Designing a Minibinder for an OmpR-Family Response Regulator

The target is an OmpR-family DNA-binding response regulator from Azospirillaceae, with REC and winged-helix domains.

Target sequence: MPEILVVEDADGPRNDLIDYLCLKQYGASGAADGAEARALLAQQRFDLVILDIGLPDCHGFDLAREIRDRYGLSCGIIMLTGMGGVDDKVAGLASGADIYLVKHASLREVEANVRSLLRRLSETVTVAPKPAHARPVTDWRLEDTSWCLTSPHGAQVQLTATEFACIAKLMKARGSAIPRQDLIAALDRPSMRYNERNLDGLISRLRRKVAQFCGMELPISVVYGVGYVFRPIAA

Starting binder sequence: MIVWAKRYRRNGRVTIILETDDGNEYKFVINEKTKRIMLAIYSPDNYDEDYDDYYKIEVEEVEKLVDDEDVIEYLRKVYEEVLRR

Modelled complex:
């Protein structure tokens, strides 16, 4: 079981991340500052450290450098950075951290990077950081690699694998209705007995998620007796 | 019916993994400090969607999310042990 150290001064975010990592069956320990982190690092080995740049008693880059100097590449390092951390890029290059994430990244995104980094530490591969986007969005966009749906107003919602497969199939049809059976087949769930009730439930939950995170109605309509259609707002 | 159960305590959390005879899997993490519960339910019908999904709840909310009485009772017994610590 991989051992992860979470260094974050805010109790809520720190506890939530540790609880989620435990849910995913990692070993996870927390430190509220650099002093606690150093004490824990002296007591045991960690396979990965997640740390905030802004700690109350030290700069996170200094702690990352100490970890890299002591443990080399055997300990993964993920930095949590604030928005607008352009000045931190130069200092970050010197720190030796493996991955930089924005501080408000979802628990799922943090865990995905933990999983990816732990795999690479056993395989010796490099990691590309996530880019910042400034481009305007005028229609619905679906990102194949991140499974992220972007509304016409630029609001984003993270999709599960099943949600992504469903939306991708509907969007590729370019306004043609897709029978429920064809949508179910596109989900590629061979270990599951997926039926039309499960699909209707998926669509219902997805509508609620998009309304919550995007403030917009998901443009998927029922075609009675047939299935579903993606009907985006006409230009 | 619970057909398999695992429980362990680590890093100030109590983790519970339960499997029931209908194929559902329940994972609970009880934070000993905050007393809150992180819950994931993996069902045969929604496995991929359930993999990343979770709830952050109080113990009183469990009956709204779990309809297996044995699972509810198992969690409540463990939760009361945590409260006594």

The structures and all effects on binding are a model's predictions, plausible perhaps, but not measured.

Trial 1. Q: What does S43N/D45E/D52E do to the starting binder? All three are loop residues, with no assignable partners because the model cannot reliably place this binder on the target. A: The modelled interaction is essentially unchanged, and the starting design remains the current lead. The placement is still uncertain. These mutations preserve polarity and charge, so they may offer the target little that is new.

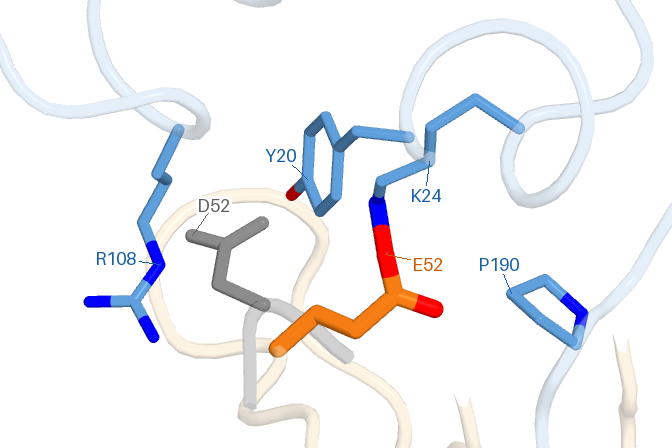
D52E near target Y20, K24, R108 and P190, with the old binder laid onto the new pose; in close-ups the old side chain is gray, the new one orange and target residues blue. Only one of the repeated predictions is pictured each time, with dashes for its possible hydrogen bonds; the text counts only contacts that most of the models share.

Trial 2. Q: How does the binder respond to M38F/A40Y/Y54F? M38 and A40 lie on its fourth strand and Y54 in a loop, all without known partners. A: The modelled interface deteriorates, and the set is dropped. Two added rings could crowd the strand, while F54 lacks tyrosine's hydroxyl, but with no dependable pose the cause stays open.

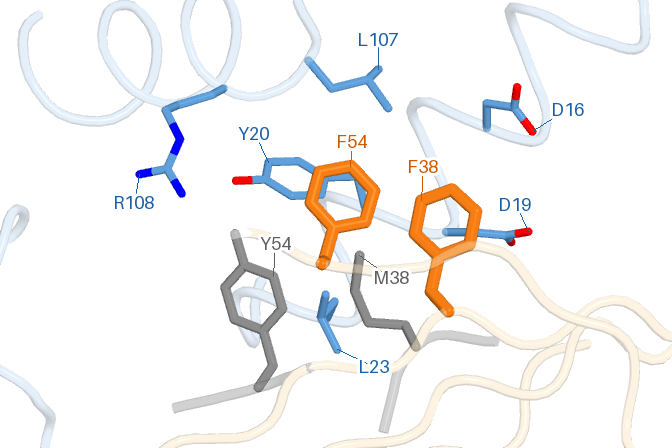
M38F and Y54F with target D16, D19, Y20, L23, L107 and R108.

Trial 3. Q: What about redistributing charge with R13Q/D45S/E49R? Binder R13 is on the second strand and the other two are in a loop; their contacts are undefined. A: The modelled interaction gets weaker, so the current lead stands. The variant neutralizes two charges and reverses another, yet still finds no definite site. No contacts are available to explain the loss.

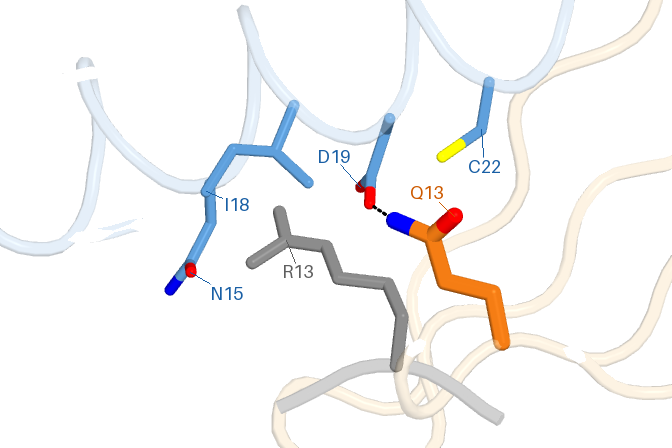
R13Q with target N15, I18, D19 and C22.

Trial 4. Q: What follows from R13M/M38R/Y47W? This swaps arginine and methionine between two binder strands and enlarges a loop aromatic, all at positions with no established partners. A: The result is a weaker modelled interaction, and the set is discarded. The binder's location remains unresolved, and the loss cannot be assigned to any one mutation.

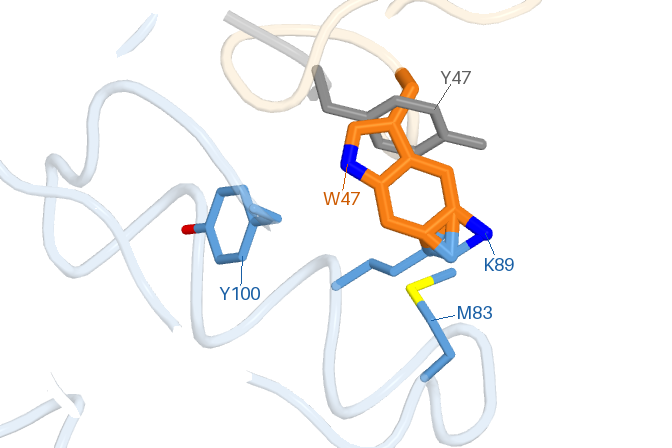
Y47W near target M83, K89 and Y100, with the old binder laid onto the new pose.

Trial 5. Q: Suppose the binder becomes more hydrophobic through N11F/R13Y/T34A? N11 and T34 are in loops and R13 on the second strand, again without reliable contacts. A: The modelled interface deteriorates, leaving the starting design in front. No trustworthy pose emerges. Aromatic rings generally help only where they find a complementary surface, and nothing shows that these do.

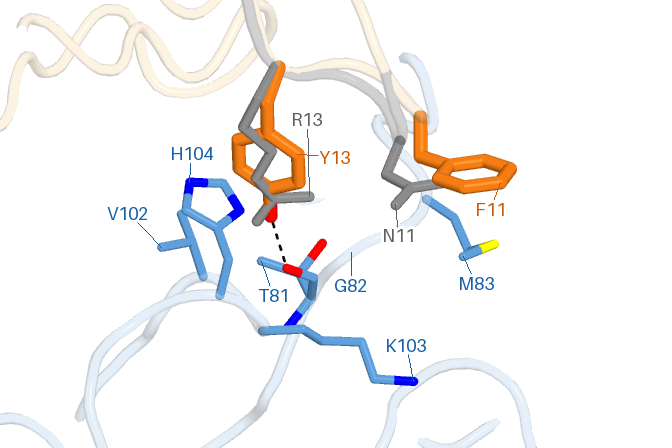
N11F and R13Y near target T81, G82, M83, V102, K103 and H104, with the old binder laid onto the new pose.

Trial 6. Q: What comes of D22E/Y47W/D48Q? These binder loop residues have no defined partners; the mutations lengthen one acid, enlarge a ring and neutralize another acid. A: The modelled interaction gets much stronger, and this becomes the current lead. The binder now has a definite placement, yet none of the new side chains holds a consistent target contact, so direct contacts do not explain the gain. A change in loop shape or overall charge is possible. Y47W also appears in the losing set of trial 4, and cannot be given the credit alone.

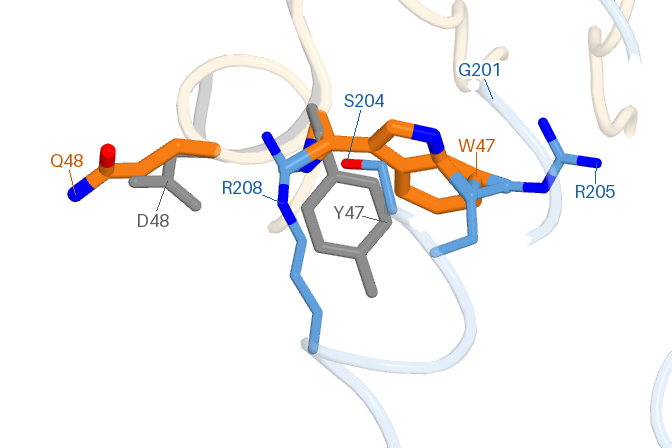
Y47W and D48Q near target G201, S204, R205 and R208, with the old binder laid onto the new pose.

Trial 7. Q: What does the charge reversal E19R do? On the binder's second strand, E19 hydrogen-bonds to target T160 and T162 and rests against T162. A: The modelled interaction gets much weaker, and E19 stays. The model can no longer place the binder with confidence. A carboxylate accepts hydrogen bonds from threonine hydroxyls, whereas arginine is longer and chiefly a donor. The likely lesson is that this spot needs an acceptor.

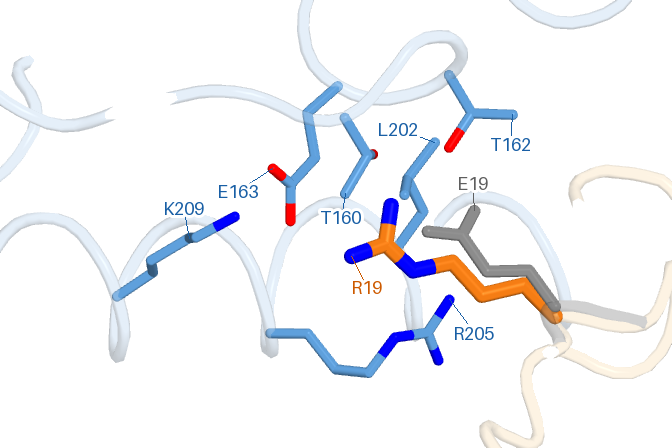
E19R near target T160, T162, E163, R205 and K209, with the variant laid onto the earlier design's pose.

Trial 8. Q: How does E49P fare? Binder E49 sits in a loop and has no persistent contact with the target. A: The modelled interface deteriorates sharply, and the mutation is rejected. P49 finds no partner either, but the pose shifts: binder M38 gains contact with target D16, while the backbone of binder Y51 loses its hydrogen bond to target K24. Proline restricts the backbone and removes an amide hydrogen, so it may reshape the loop that presents Y51.

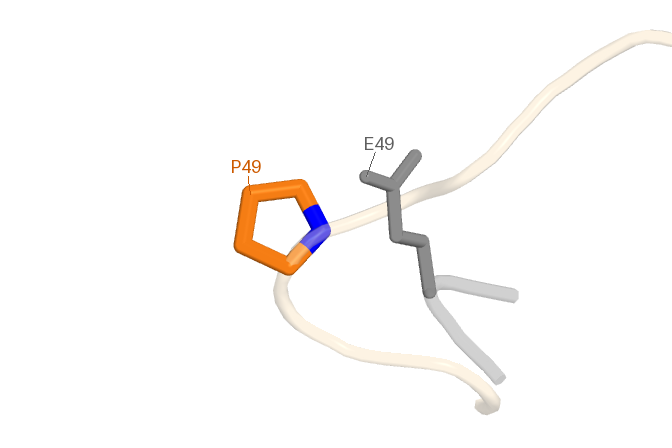
E49P, with the old binder laid onto the new pose and no target residue close enough to draw.

Trial 9. Q: What happens when I17A shortens a side chain on the binder's second strand? I17 only grazes target Q25. A: The modelled interaction weakens greatly, so I17 is retained. A17 has no lasting contact, and the binder moves. Its M38 and Y54 gain contacts with target D16 and L23 respectively, but its W4 leaves target A161 and T162. Isoleucine favors strands and fills space, so it probably supports neighboring residues more than its own faint contact suggests.

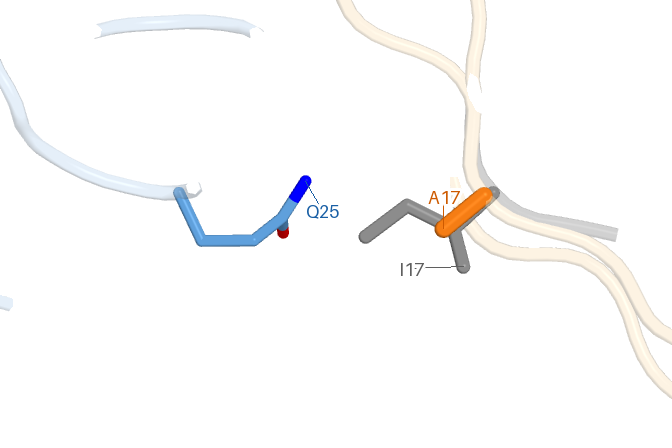
I17A near target Q25, with the old binder laid onto the new pose.

Trial 10. Q: And I17Y/D52Q/Y54R? Binder I17 brushes target Q25. In a binder loop, D52 lies against target R108 but near the like charge of target E111, and Y54 contacts target Y20 and L107. A: The modelled interface deteriorates badly, and the current lead is kept. The pose becomes unreliable. Tyrosine may be too bulky where alanine seemed too small, or R54 may bring charge to a largely hydrophobic patch. This trial cannot separate those effects from that of D52Q.

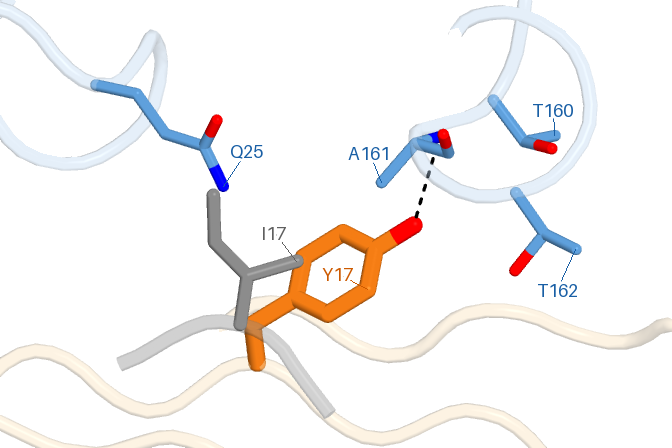
I17Y with target Q25, T160, A161 and T162.

Trial 11. Q: What is the effect of exchanging one positive side chain for another in R13K? Binder R13 forms a salt bridge with target D19, hydrogen-bonds to target N15 and lies across target I18 and C22. A: A much weaker modelled interaction results, and arginine stays. The binder loses its well-defined placement. Lysine keeps the charge but lacks the flat guanidinium group that can serve several partners together, so shape and hydrogen bonding probably matter as well. The losing sets with glutamine, methionine or tyrosine here fit that reading without proving it.

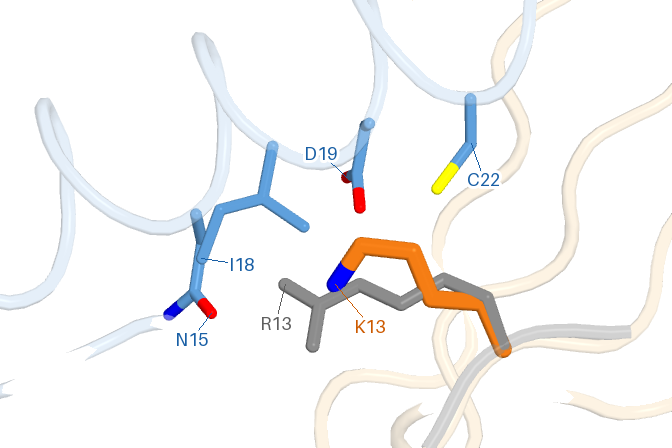
R13K near target N15, I18, D19 and C22, with the variant laid onto the earlier design's pose.

Trial 12. Q: Where does K27R/D52Q/D67E take the design? K27, on the binder's third strand, hydrogen-bonds to target Q25. Binder D52 touches target R108 and is close to target E111, while binder D67, in a loop, has no regular partner. A: The modelled interface improves, and all three mutations enter the current lead. R27 hydrogen-bonds to the backbone of target L23 and nestles against target L23 and W147; Q52 and E67 make no sustained contact. Binder W4 gains a hydrogen bond to the backbone of target L187, binder Y42 gains one to target K24, and binder Y8 meets target M1. Binder N31 loses its hydrogen bond to target D19. Arginine's reach and broad face may help, as may relief of repulsion from target E111, but neither is tested alone.

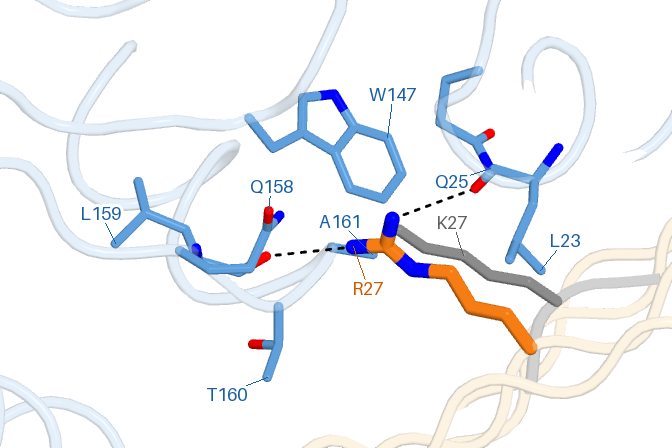
K27R with target L23, Q25, W147, Q158, L159, T160 and A161.

Trial 13. Q: What does R10P/Y42P/Q48D do? On the binder's first strand, R10 touches target M1 and forms a salt bridge with target E3. Binder Y42, on the fourth strand, hydrogen-bonds to target K24, and the loop residue Q48 skims target F213. A: The modelled interaction gets far weaker, and none is kept. The binder adopts a different pose, with no stable contact at any of these positions. The prolines remove interacting side chains and probably disturb both strands, though the return to aspartate at 48 could also contribute.

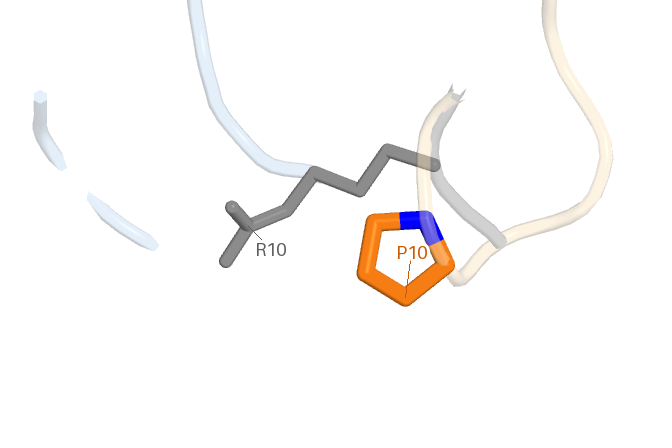
R10P, with the old binder laid onto the new pose and no target residue close enough to draw.

Trial 14. Q: How about D21K/L39I/D45E? Binder D21, in a loop, lightly touches target N198 and R205. L39, on the binder's fourth strand, grazes target L23, and D45, in another loop, has no fixed partner. A: The modelled interface deteriorates, so the current lead is unchanged. K21 still brushes target R205, I39 loses its contact, and E45 just reaches target Q212. Lysine beside an arginine may be unfavorable, but such faint contacts make a tentative explanation.

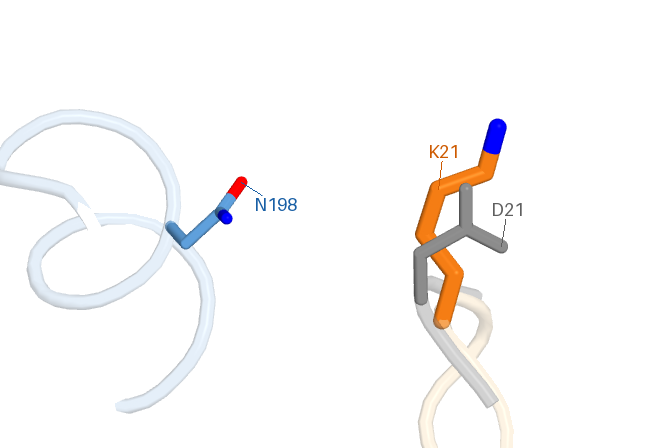
D21K with target N198.

Trial 15. Q: What follows from Y8F/E19W/G23N? Binder Y8, on the first strand, rests on target M1. Binder E19 hydrogen-bonds to target T160 and T162 and to the backbone of target A161 and T162. G23, on the binder's third strand, just touches target R205. A: The modelled interaction becomes much weaker, and the set is dropped. In a shifted pose, F8 has no partner, W19 meets target D188 and R189, and N23 meets target Y194. Binder N31 engages target D19, but binder W4, E25 and P44 lose contacts with target T162, A161 and R205 respectively. As in trial 7, losing the E19 hydrogen bonds is a likely cause, although here the other mutations may share responsibility.

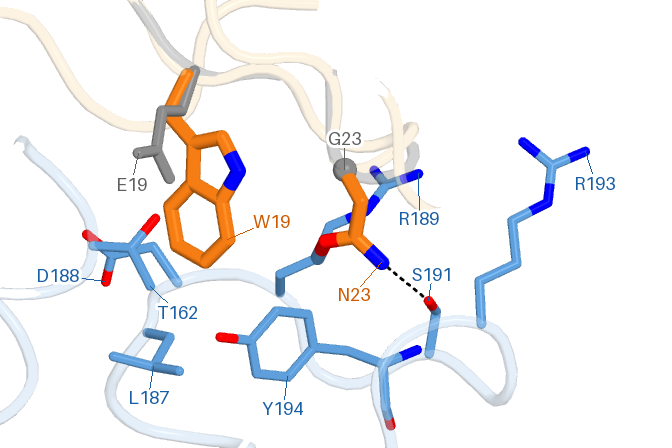
E19W and G23N near target T162, L187, D188, R189 and Y194, with the old binder laid onto the new pose.

Trial 16. Q: What happens with three strand mutations, K6R/V29Y/A40K? Binder K6 has no consistent partner. Binder V29 sits against target D19, C22 and L23, and binder A40 also touches target L23. A: The modelled interface deteriorates severely, and the current lead holds. No credible placement remains. V29 and A40 are small nonpolar residues fitted against a target helix, so a large ring and a long, charged chain plausibly crowd it. The part played by K6R is unknown.

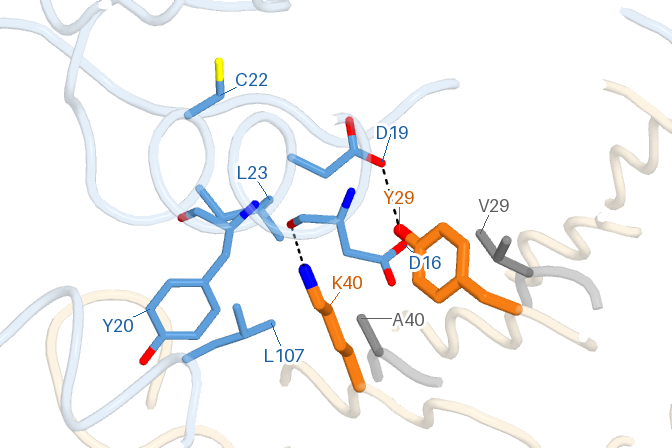
V29Y and A40K with target D16, D19, Y20, C22, L23 and L107.

Trial 17. Q: What does E22A do? This binder loop residue makes only glancing contact with target R205. A: The modelled interaction gets stronger, and the mutation is kept. A22 has no regular target contact, but its surroundings adjust. Binder V3 moves from target Y194 to M192, binder W4 trades target T162 and L187 for W147, and binder K6 gains a hydrogen bond to target Q25. The gain seems indirect: a small, neutral residue may let this end of the sheet settle differently.

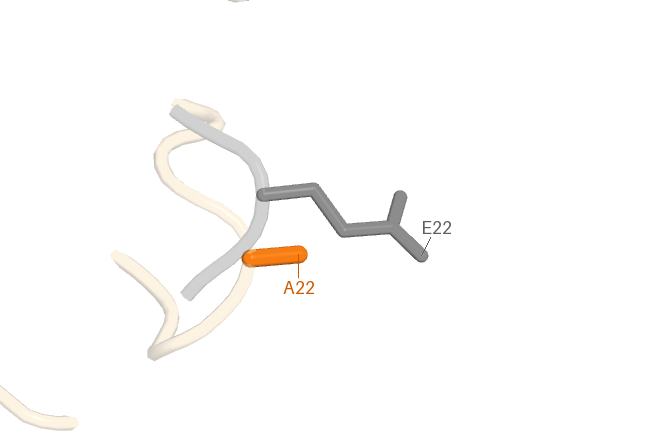
E22A, with no target residue close enough to draw.

The design from trial 17 is the best overall. It carries D22A/K27R/Y47W/D48Q/D52Q/D67E, and its modelled interaction is much stronger than the starting design's, with a confidently predicted interface.

Final binder sequence: MIVWAKRYRRNGRVTIILETDAGNEYRFVINEKTKRIMLAIYSPDNWQEDYQDYYKIEVEEVEKLVEDEDVIEYLRKVYEEVLRR

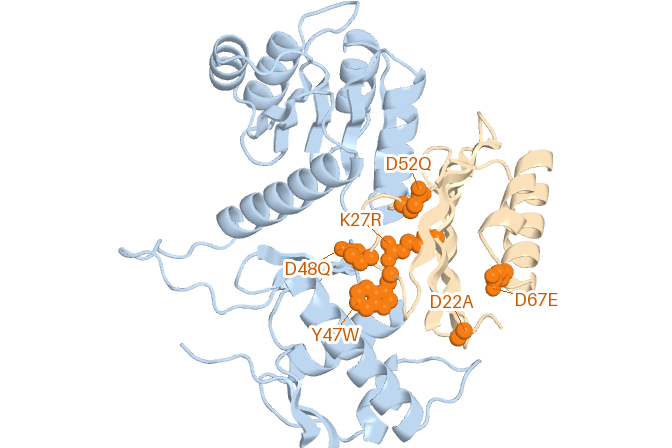
The final complex, with the target pale blue, the binder pale orange and side chains that differ from the start shown as orange spheres.

What does this target want from a binder? The predictions favor a sheet that spans the target's helix around D16 to L23 and reaches the region around W147 and T160 to T162. Single mutations give the clearest evidence for three binder positions. Position 13 favors arginine, which pairs with target D19 and hydrogen-bonds to target N15. Position 19 favors glutamate, which accepts hydrogen bonds at target A161 and T162 and, in the final model, pairs with target R189. Position 17 favors isoleucine over alanine and ends up against target Q25 and W147.

Other preferences rest on grouped mutations or the final model. Binder V29, M38 and A40 provide nonpolar cover for target L23, and binder R27 lies against target L23 and W147 while bonding to the target's backbone. Among the binder's aromatics, W4 meets target W147, A161 and R189, Y54 meets target Y20 and L107, and W47 now lies against target R208, K209, Q212 and F213. Complementary charges complete the interface: binder R10 with target E3, binder R36 and K56 with target D16, and binder D53 with target R108.

The predictions favor alanine over glutamate at binder position 22. They disfavor replacing R13 or E19, shrinking I17 and putting proline at 49. Less conclusively, they also disfavor prolines in the contacting strands and bulky or charged residues at binder positions 29 and 40.